Student: The target is the Up-regulated in Daf-2 domain-containing protein from an unclassified Caulobacter.

Target sequence: MAHILYAVANATGMSAYLDSIEHSEDDCAIAALGVTHTGGGDNNWIFLPDCSDSRYWADHHITIKADNGAWVVSFWVNDDEGQTLYWSDFNGYSTEHPVPESKDVTDCTLMIVLENGSPKVIWRPW

Starting binder: MSDDEIIKQFAKLLLIKQLRKQKEGKKSDVDDKGFSIFLKFIVKDFGPEILDELREEAKKALAQ

Co-folded model of the target and the binder:
């Protein structure tokens, strides 16, 4: 089952770059006050990679890095948990930030904000 | 600030950016599809009247 990310809104005030390990066609620059615009053709959405545990993470995640190096967010979904979205504030696997509201919701939008200099991910169903 | 307020503030800033481009006579070439998708999300999440409210707020901000 595909889990679709329709957009990432960058509310951090810093330009960034989205890097999709599994789907490099989704890679895109994100303006300091902007929203992702990815994909060829007529579609403008991002595939969320499925990662059930740390063994699969290296090949199954998305990372967004501020161009100035100030922050990083990584994210993926866990198909074994109803495609629950997880994120980390570093370039690595972590179970510290589940988004329980995302369970069994296949389509979503994300926003990245800074709180006290650290990234926070806001998830919303599409 | 709540997540709802953060999202609405971001949408207003995007609308200010769009209105500023229109005032300057620039062609829309960047973020138009992304802006459209995000604004559809805003309407879905907050109801159909939200864009009129945020557009009026954005216009007031540009008039200052």
């Amino acid at each position: 089952m595909a889990h679709i990310l329709y957009a990432v809104a960058n509310a951090t005030g810093m330009s960034a770059y989205l890097d999709s390990i599994e789907h490099s066609e989704d890679d895109c620059a994100i303006a300091a006050l902007g929203v992702t615009h990815t994909g060829g053709g007529d579609n403008n959405w991002i595939f969320l990679p499925d990662c059930s545990d740390s063994r699969y993470w290296a090949d199954h995640h998305i990372t967004i890095k501020a161009d100035n190096g100030a922050w990083v967010v990584s994210f993926w979904v866990n198909d074994d948990e109803g495609q629950t979205l997880y994120w980390s504030d570093f370039n690595g696997y972590s179970t510290e930030h589940p988004v329980p509201e995302s369970k069994d919701v296949t389509d979503c939008t994300l926003m990245i904000v800074l709180e006290n200099g650290s990234p926070k991910v806001i998830w919303r169903p599409w | 600030m709540s997540d709802d307020e953060i999202i609405k503030q971001f949408a207003k800033l995007l609308l200010i950016k769009q209105l500023r481009k229109q005032k300057e006579g620039k062609k829309s070439d960047v973020d138009d599809k992304g802006f459209s998708i995000f604004l559809k999300f805003i309407v879905k999440d907050f109801g159909p009247e939200i864009l009129d409210e945020l557009r009026e707020e954005a216009k007031k901000a540009l008039a200052q």

Tutor: All structures and binding changes here are computed predictions, not laboratory measurements.

Student: Is complex formation favoured by aspartate in place of the binder's Val30?

Tutor: Favoured, the prediction says. Val30, in the second helix, has no lasting contact, whereas aspartate rests against the target's His37. A carboxylate may suit that polar ring. This mutant becomes the reference.

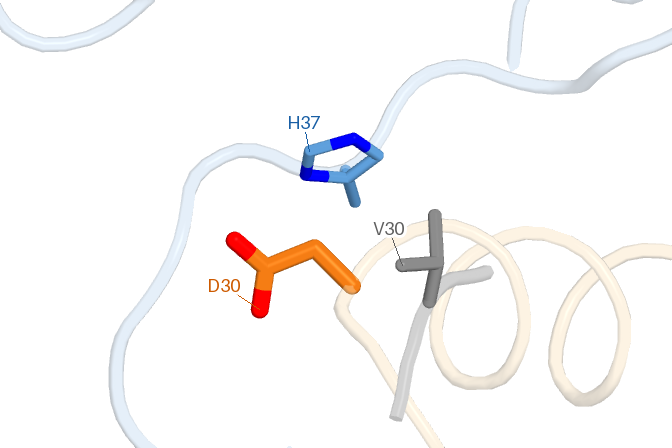
Aspartate in place of Val30 beside the target's His37, with the old side chain gray, the new orange and target residues blue. Throughout, dashed lines are the polar contacts of just the one model drawn; the discussion ignores those that don't recur across predictions.

Student: If the reference acquires lysine in place of Ile6 and asparagine in place of Asp45, which way would binding move?

Tutor: Upward, as modelled. In the first helix, Lys6 keeps isoleucine's contact with the target's Ile122 and adds a salt bridge to Glu115. In the second, Asn45 trades a salt bridge with the target's Arg124 for a hydrogen bond to Pro125's backbone. Either could explain the gain, and both carry forward.

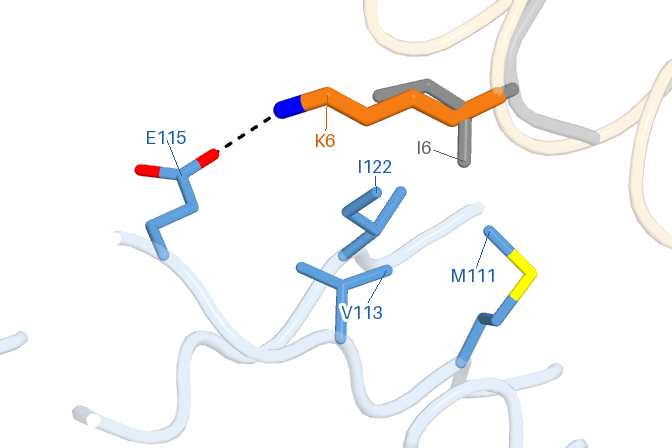
Lysine in place of Ile6, with the target's Glu115 and Ile122.

Student: Does a mutant with leucine in place of Phe10 and tyrosine in place of Phe41 outperform the reference?

Tutor: No, it is predicted to underperform badly. Phe10, in the first helix, nestles among the target's Ala9, Asn10, Ala11, Leu33, Val35 and Met111; leucine misses Asn10 and Val35. Tyr41, in the second, keeps the target's Arg124 and Trp126 but loses Thr109. Either loss could matter.

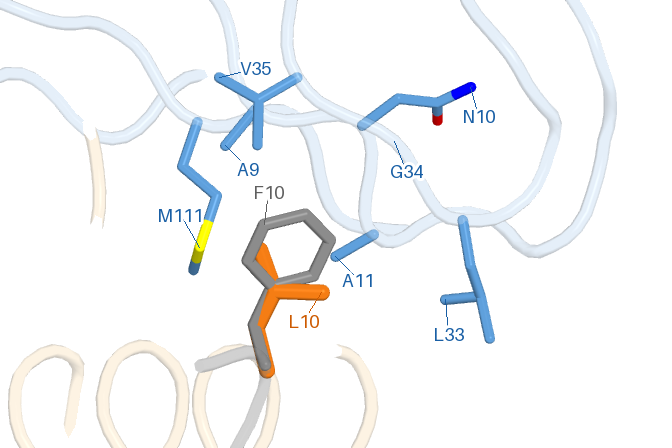
Leucine in place of Phe10, with the target's Ala9, Ala11, Leu33, Val35 and Met111.

Student: Do valine in place of Phe10 and threonine in place of Gly34 sacrifice binding strength?

Tutor: Yes, predicted strength falls sharply. Valine reaches only the target's Ala11 and Met111. Thr34, in the second helix, meets the target's Val35 and His37, which glycine only grazes. An underfilled hydrophobic patch may be responsible, though threonine could contribute.

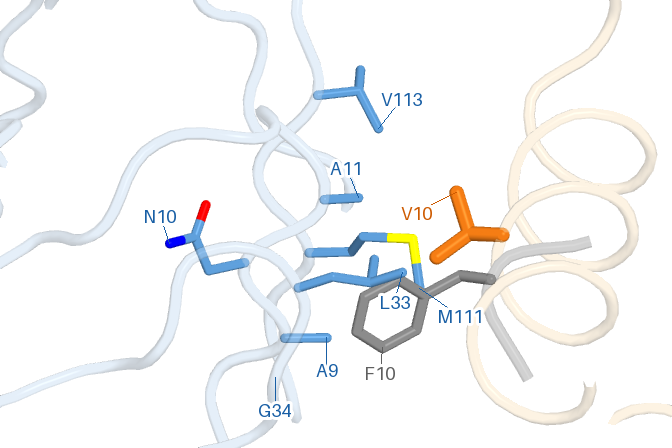
Valine in place of Phe10, with the target's Ala11, Leu33 and Met111.

Student: Is the complex favoured by arginine in place of Lys6 and glutamine in place of Asn45?

Tutor: Predicted formation is essentially unaffected. Arginine preserves the salt bridge to the target's Glu115 and also touches Val113. Glutamine keeps the bond to the target's Pro125 and leans on Arg124. Similar chemistry seems to do the same jobs, and the reference stays.

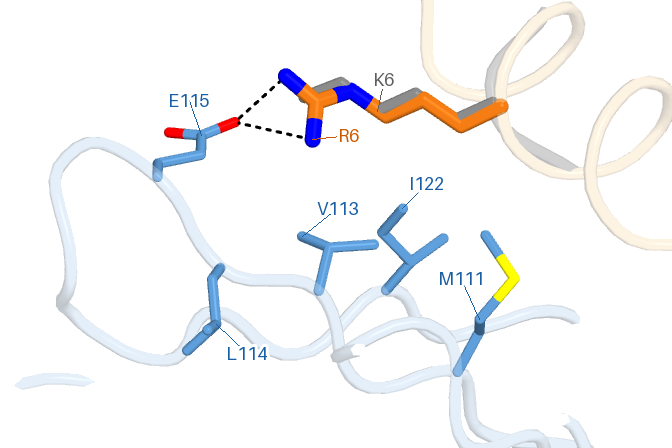
Arginine in place of Lys6, with the target's Val113, Glu115 and Ile122.

Student: Where would binding go with asparagine in place of Leu14 and serine in place of Gly34?

Tutor: Far downward, by prediction. Asn14, in the first helix, swaps hydrophobic contact with the target's Leu33 for a bond to its backbone, and the binder's Lys17 loses its hold on that leucine. Ser34 hydrogen-bonds to the target's Val35 backbone and His37. The new bonds may not repay the lost packing, or position 34 may lack room for a side chain.

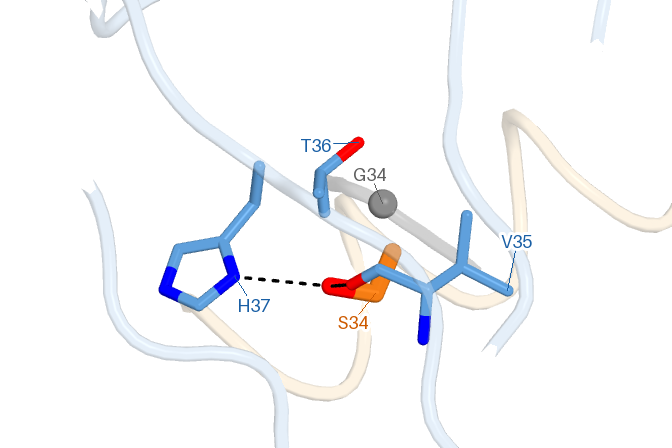
Serine in place of Gly34, with the target's Val35, Thr36 and His37.

Student: Would arginine in place of Lys33 and tryptophan in place of Phe38 beat the reference?

Tutor: No, predicted performance is on par. Both sit in the second helix. Arginine keeps lysine's contact with the target's His37, bonds to its backbone and reaches Gly40. Tryptophan adds the target's Ala7 and Met111 to phenylalanine's Ala9 and Val35. The extra contacts bring no evident benefit, so neither mutation is kept.

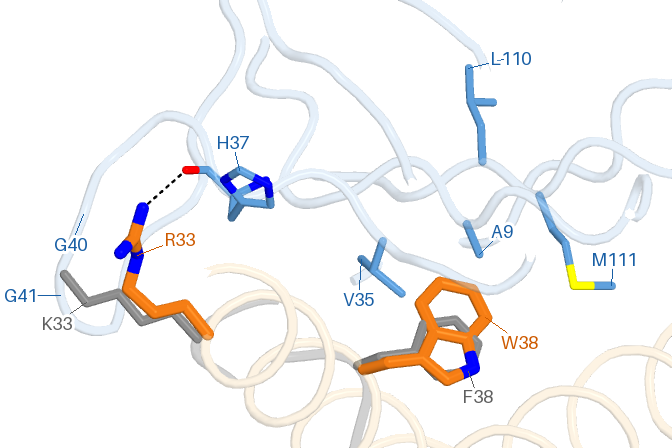
Tryptophan in place of Phe38 and arginine in place of Lys33, with the target's Ala9, Val35, His37 and Met111.

Student: Does glutamine in place of Phe10 cost binding strength?

Tutor: Yes, the predicted cost is large. The mutant cannot be placed reliably on the target, so its contacts are unknown. This lone mutation shows that position 10 matters, presumably because a polar amide substitutes poorly for a ring against mostly nonpolar residues.

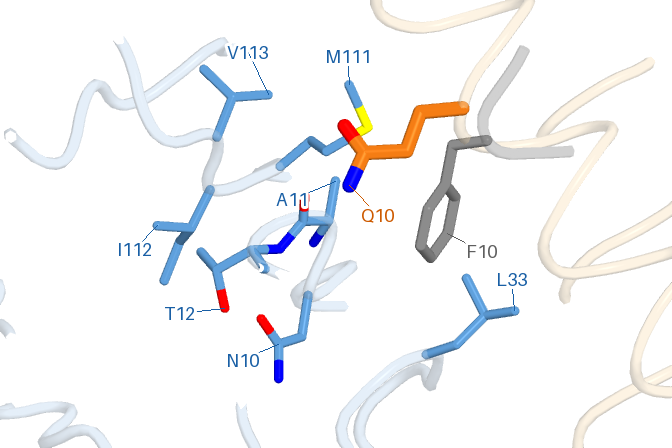
Glutamine in place of Phe10, laid onto the earlier design's pose near the target's Ala11, Leu33 and Met111.

Student: Do methionine in place of Phe10 and tyrosine in place of Lys17 favour the complex?

Tutor: They strongly disfavour it in the prediction. Methionine is hydrophobic, yet touches only the target's Ala11 and Met111, suggesting that the ring's breadth matters too. Tyr17, in the first helix, still lies against the target's Leu33 but lacks lysine's backbone hydrogen bond, another possible cost.

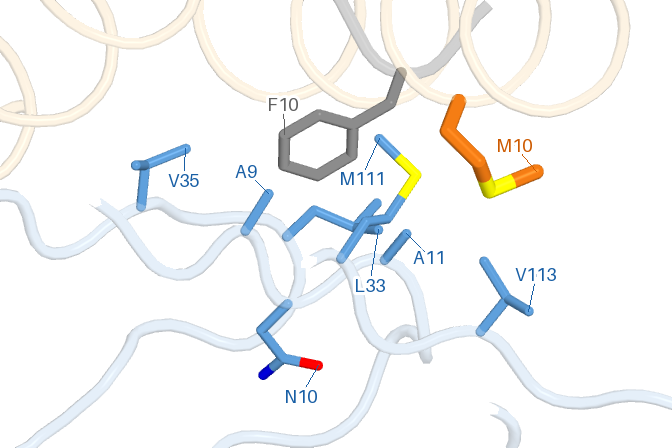
Methionine in place of Phe10, with the target's Ala11, Leu33 and Met111.

Student: Suppose the reference takes arginine in place of Lys6 and alanine in place of Ile7. Which way does binding move?

Tutor: Steeply downward, as computed. Ile7 lies against the target's Met111, Ile122 and Arg124, while alanine just brushes Met111. Arg6 keeps the salt bridge to the target's Glu115 but leaves Ile122. Since arginine is tolerated in the earlier mutant, shortening Ile7 is the likelier cause.

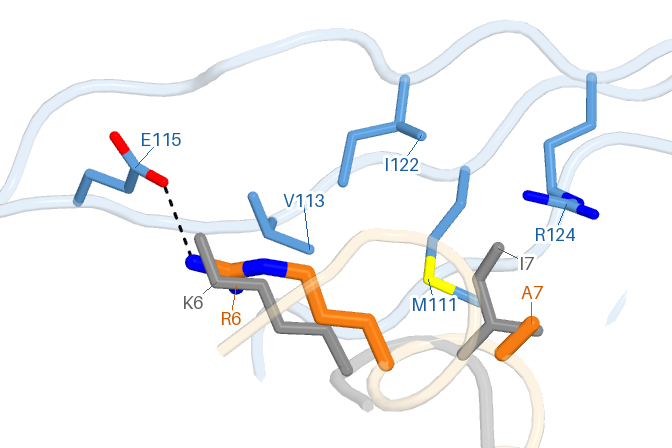
Arginine in place of Lys6 and alanine in place of Ile7, with the target's Met111, Glu115, Ile122 and Arg124.

Student: Does a mutant with arginine in place of Lys44 and tyrosine in place of Phe46 outperform the reference?

Tutor: Yes, it is predicted to. Both are in the second helix. Like lysine, Arg44 lies against the target's Trp126 and bonds to its backbone. Tyr46 skims the target's Arg124, where phenylalanine has no lasting contact. Such small differences leave the gain unexplained. This mutant is the new reference.

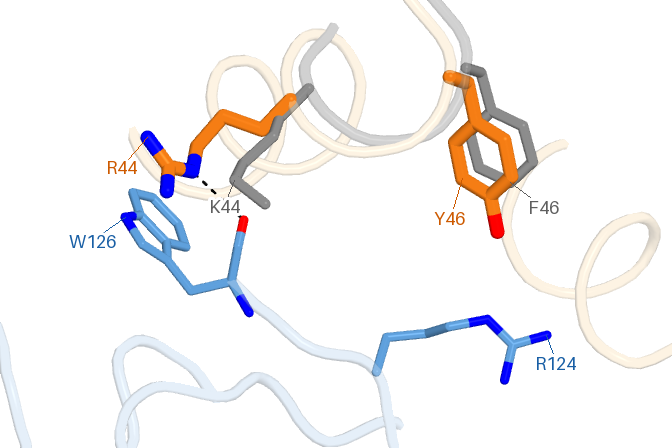
Arginine in place of Lys44 and tyrosine in place of Phe46, with the target's Arg124 and Trp126.

Student: Is strength sacrificed with alanine in place of Asp3 and glutamine in place of Phe41?

Tutor: Yes, a great deal of predicted strength. Ala3, in the first helix, still touches the target's Ile122. Gln41 retains the target's Thr109, Arg124 and Trp126 as neighbours and adds hydrogen bonds to Thr109 and Pro125's backbone, but the binder's Leu14 and Lys17 lose packing against the target's Leu33. Perhaps the ring seats the binder better than an amide does, though alanine may share the blame.

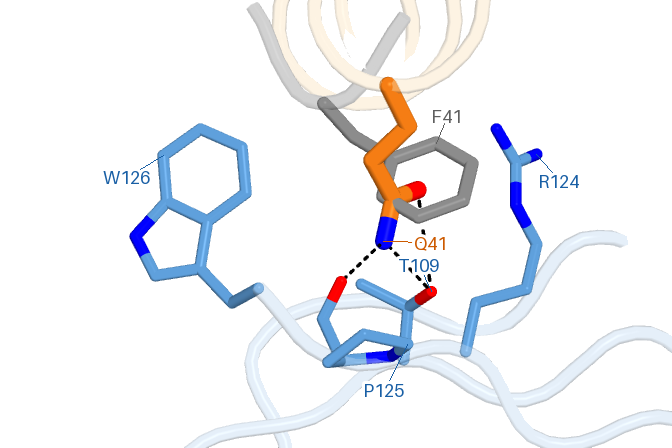
Glutamine in place of Phe41, with the target's Thr109, Arg124, Pro125 and Trp126.

Student: Is complex formation favoured by threonine in place of Ile37 and arginine in place of Glu53?

Tutor: Neither favoured nor disfavoured, as modelled. Thr37, in the second helix, keeps isoleucine's contact with the target's Trp126 and drops Asn44, apparently a dispensable partner. Position 53, in the third helix, stays off the target with either charge. The reference stands.

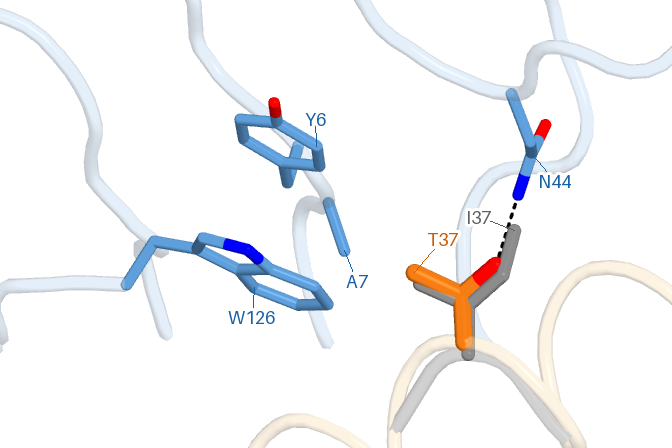
Threonine in place of Ile37, with the target's Asn44 and Trp126.

Student: Which way would glutamine in place of Pro48 move binding?

Tutor: Probably nowhere; the prediction stays flat. Neither residue engages the target from this third-helix position, which may be why. Proline remains.

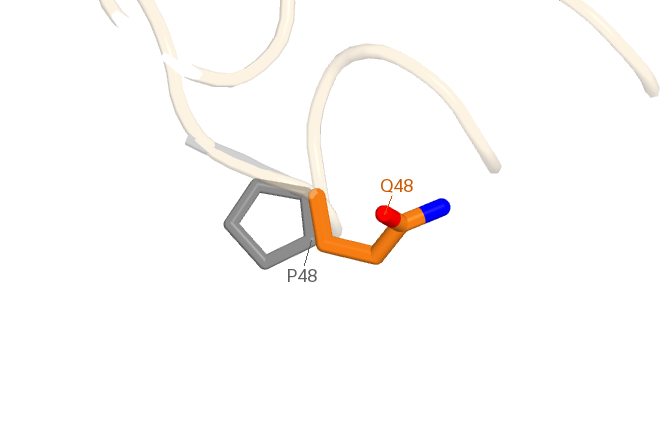
Glutamine in place of Pro48, with no target residue close enough to draw.

Student: Do leucine in place of Lys8 and threonine in place of Ile37 improve on the reference?

Tutor: No, predicted binding is about equal. Position 8, in the first helix, has no lasting contact either way. Here Thr37 touches the target's Tyr6 and Trp126 and hydrogen-bonds to Asn44, so this site seems to accept polar or nonpolar branched side chains. Neither mutation is kept.

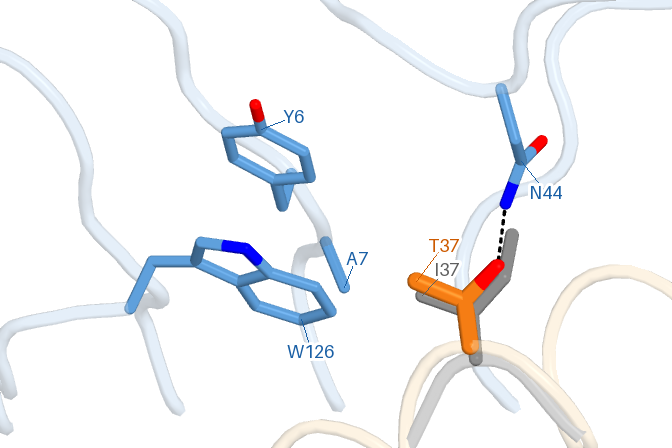
Threonine in place of Ile37, with the target's Tyr6, Asn44 and Trp126.

Student: Do tryptophan in place of Phe38 and methionine in place of Leu39 sacrifice strength?

Tutor: No, predicted strength is preserved. Tryptophan again adds the target's Met111 to Ala9 and Val35, while its neighbour at 39 stays out of contact. The larger ring seems to fit without helping, and the reference is unchanged.

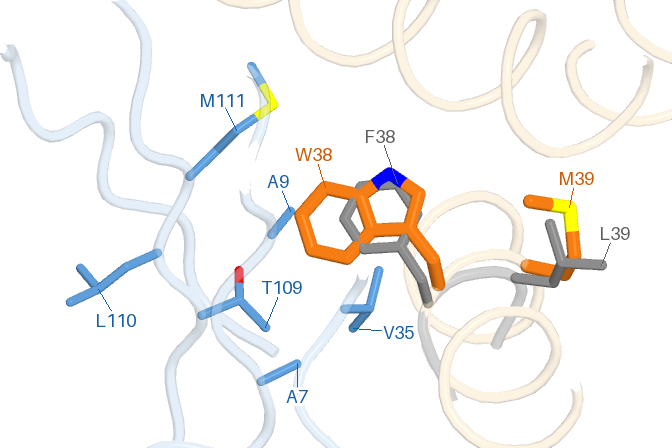
Tryptophan in place of Phe38 and methionine in place of Leu39, with the target's Ala9, Val35 and Met111.

Student: Which design is best overall?

Tutor: The one carrying Lys6, Asp30, Arg44, Asn45 and Tyr46. It is predicted to bind far better than the starting binder, with a confidently modelled interface.

Final binder: MSDDEKIKQFAKLLLIKQLRKQKEGKKSDDDDKGFSIFLKFIVRNYGPEILDELREEAKKALAQ

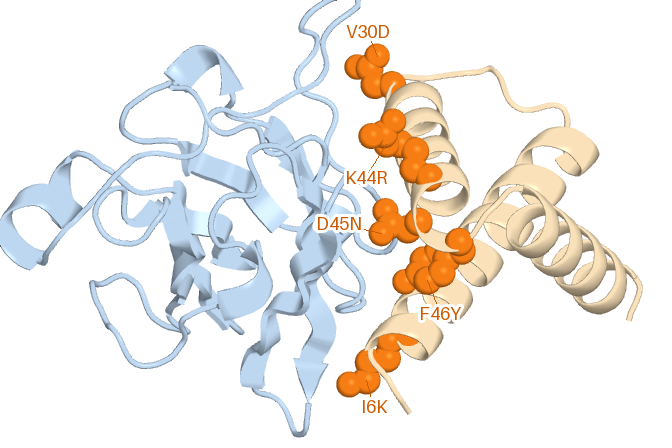
The whole final complex, target pale blue and binder pale orange, with side chains that differ from the start as orange spheres.

Student: What does this target want from a binder?

Tutor: The predictions favour a hydrophobic centre, above all the binder's Phe10 against the target's Ala9, Ala11, Leu33, Val35 and Met111. With less certainty, since those mutations come in pairs, they favour keeping the binder's Ile7, Leu14, Lys17, Gly34 and Phe41.

Around that centre, they favour aspartate at 30 beside the target's His37, a long positive side chain at 6 for the target's Glu115, and an amide at 45 for the target's Pro125 backbone. Arg44 and Tyr46 help as a pair. The binder's position 38 accepts phenylalanine or tryptophan, and 37 isoleucine or threonine.

Avoid shrinking the central hydrophobic side chains or trading them for polar ones: even mutants that gain hydrogen bonds that way are predicted to bind far worse.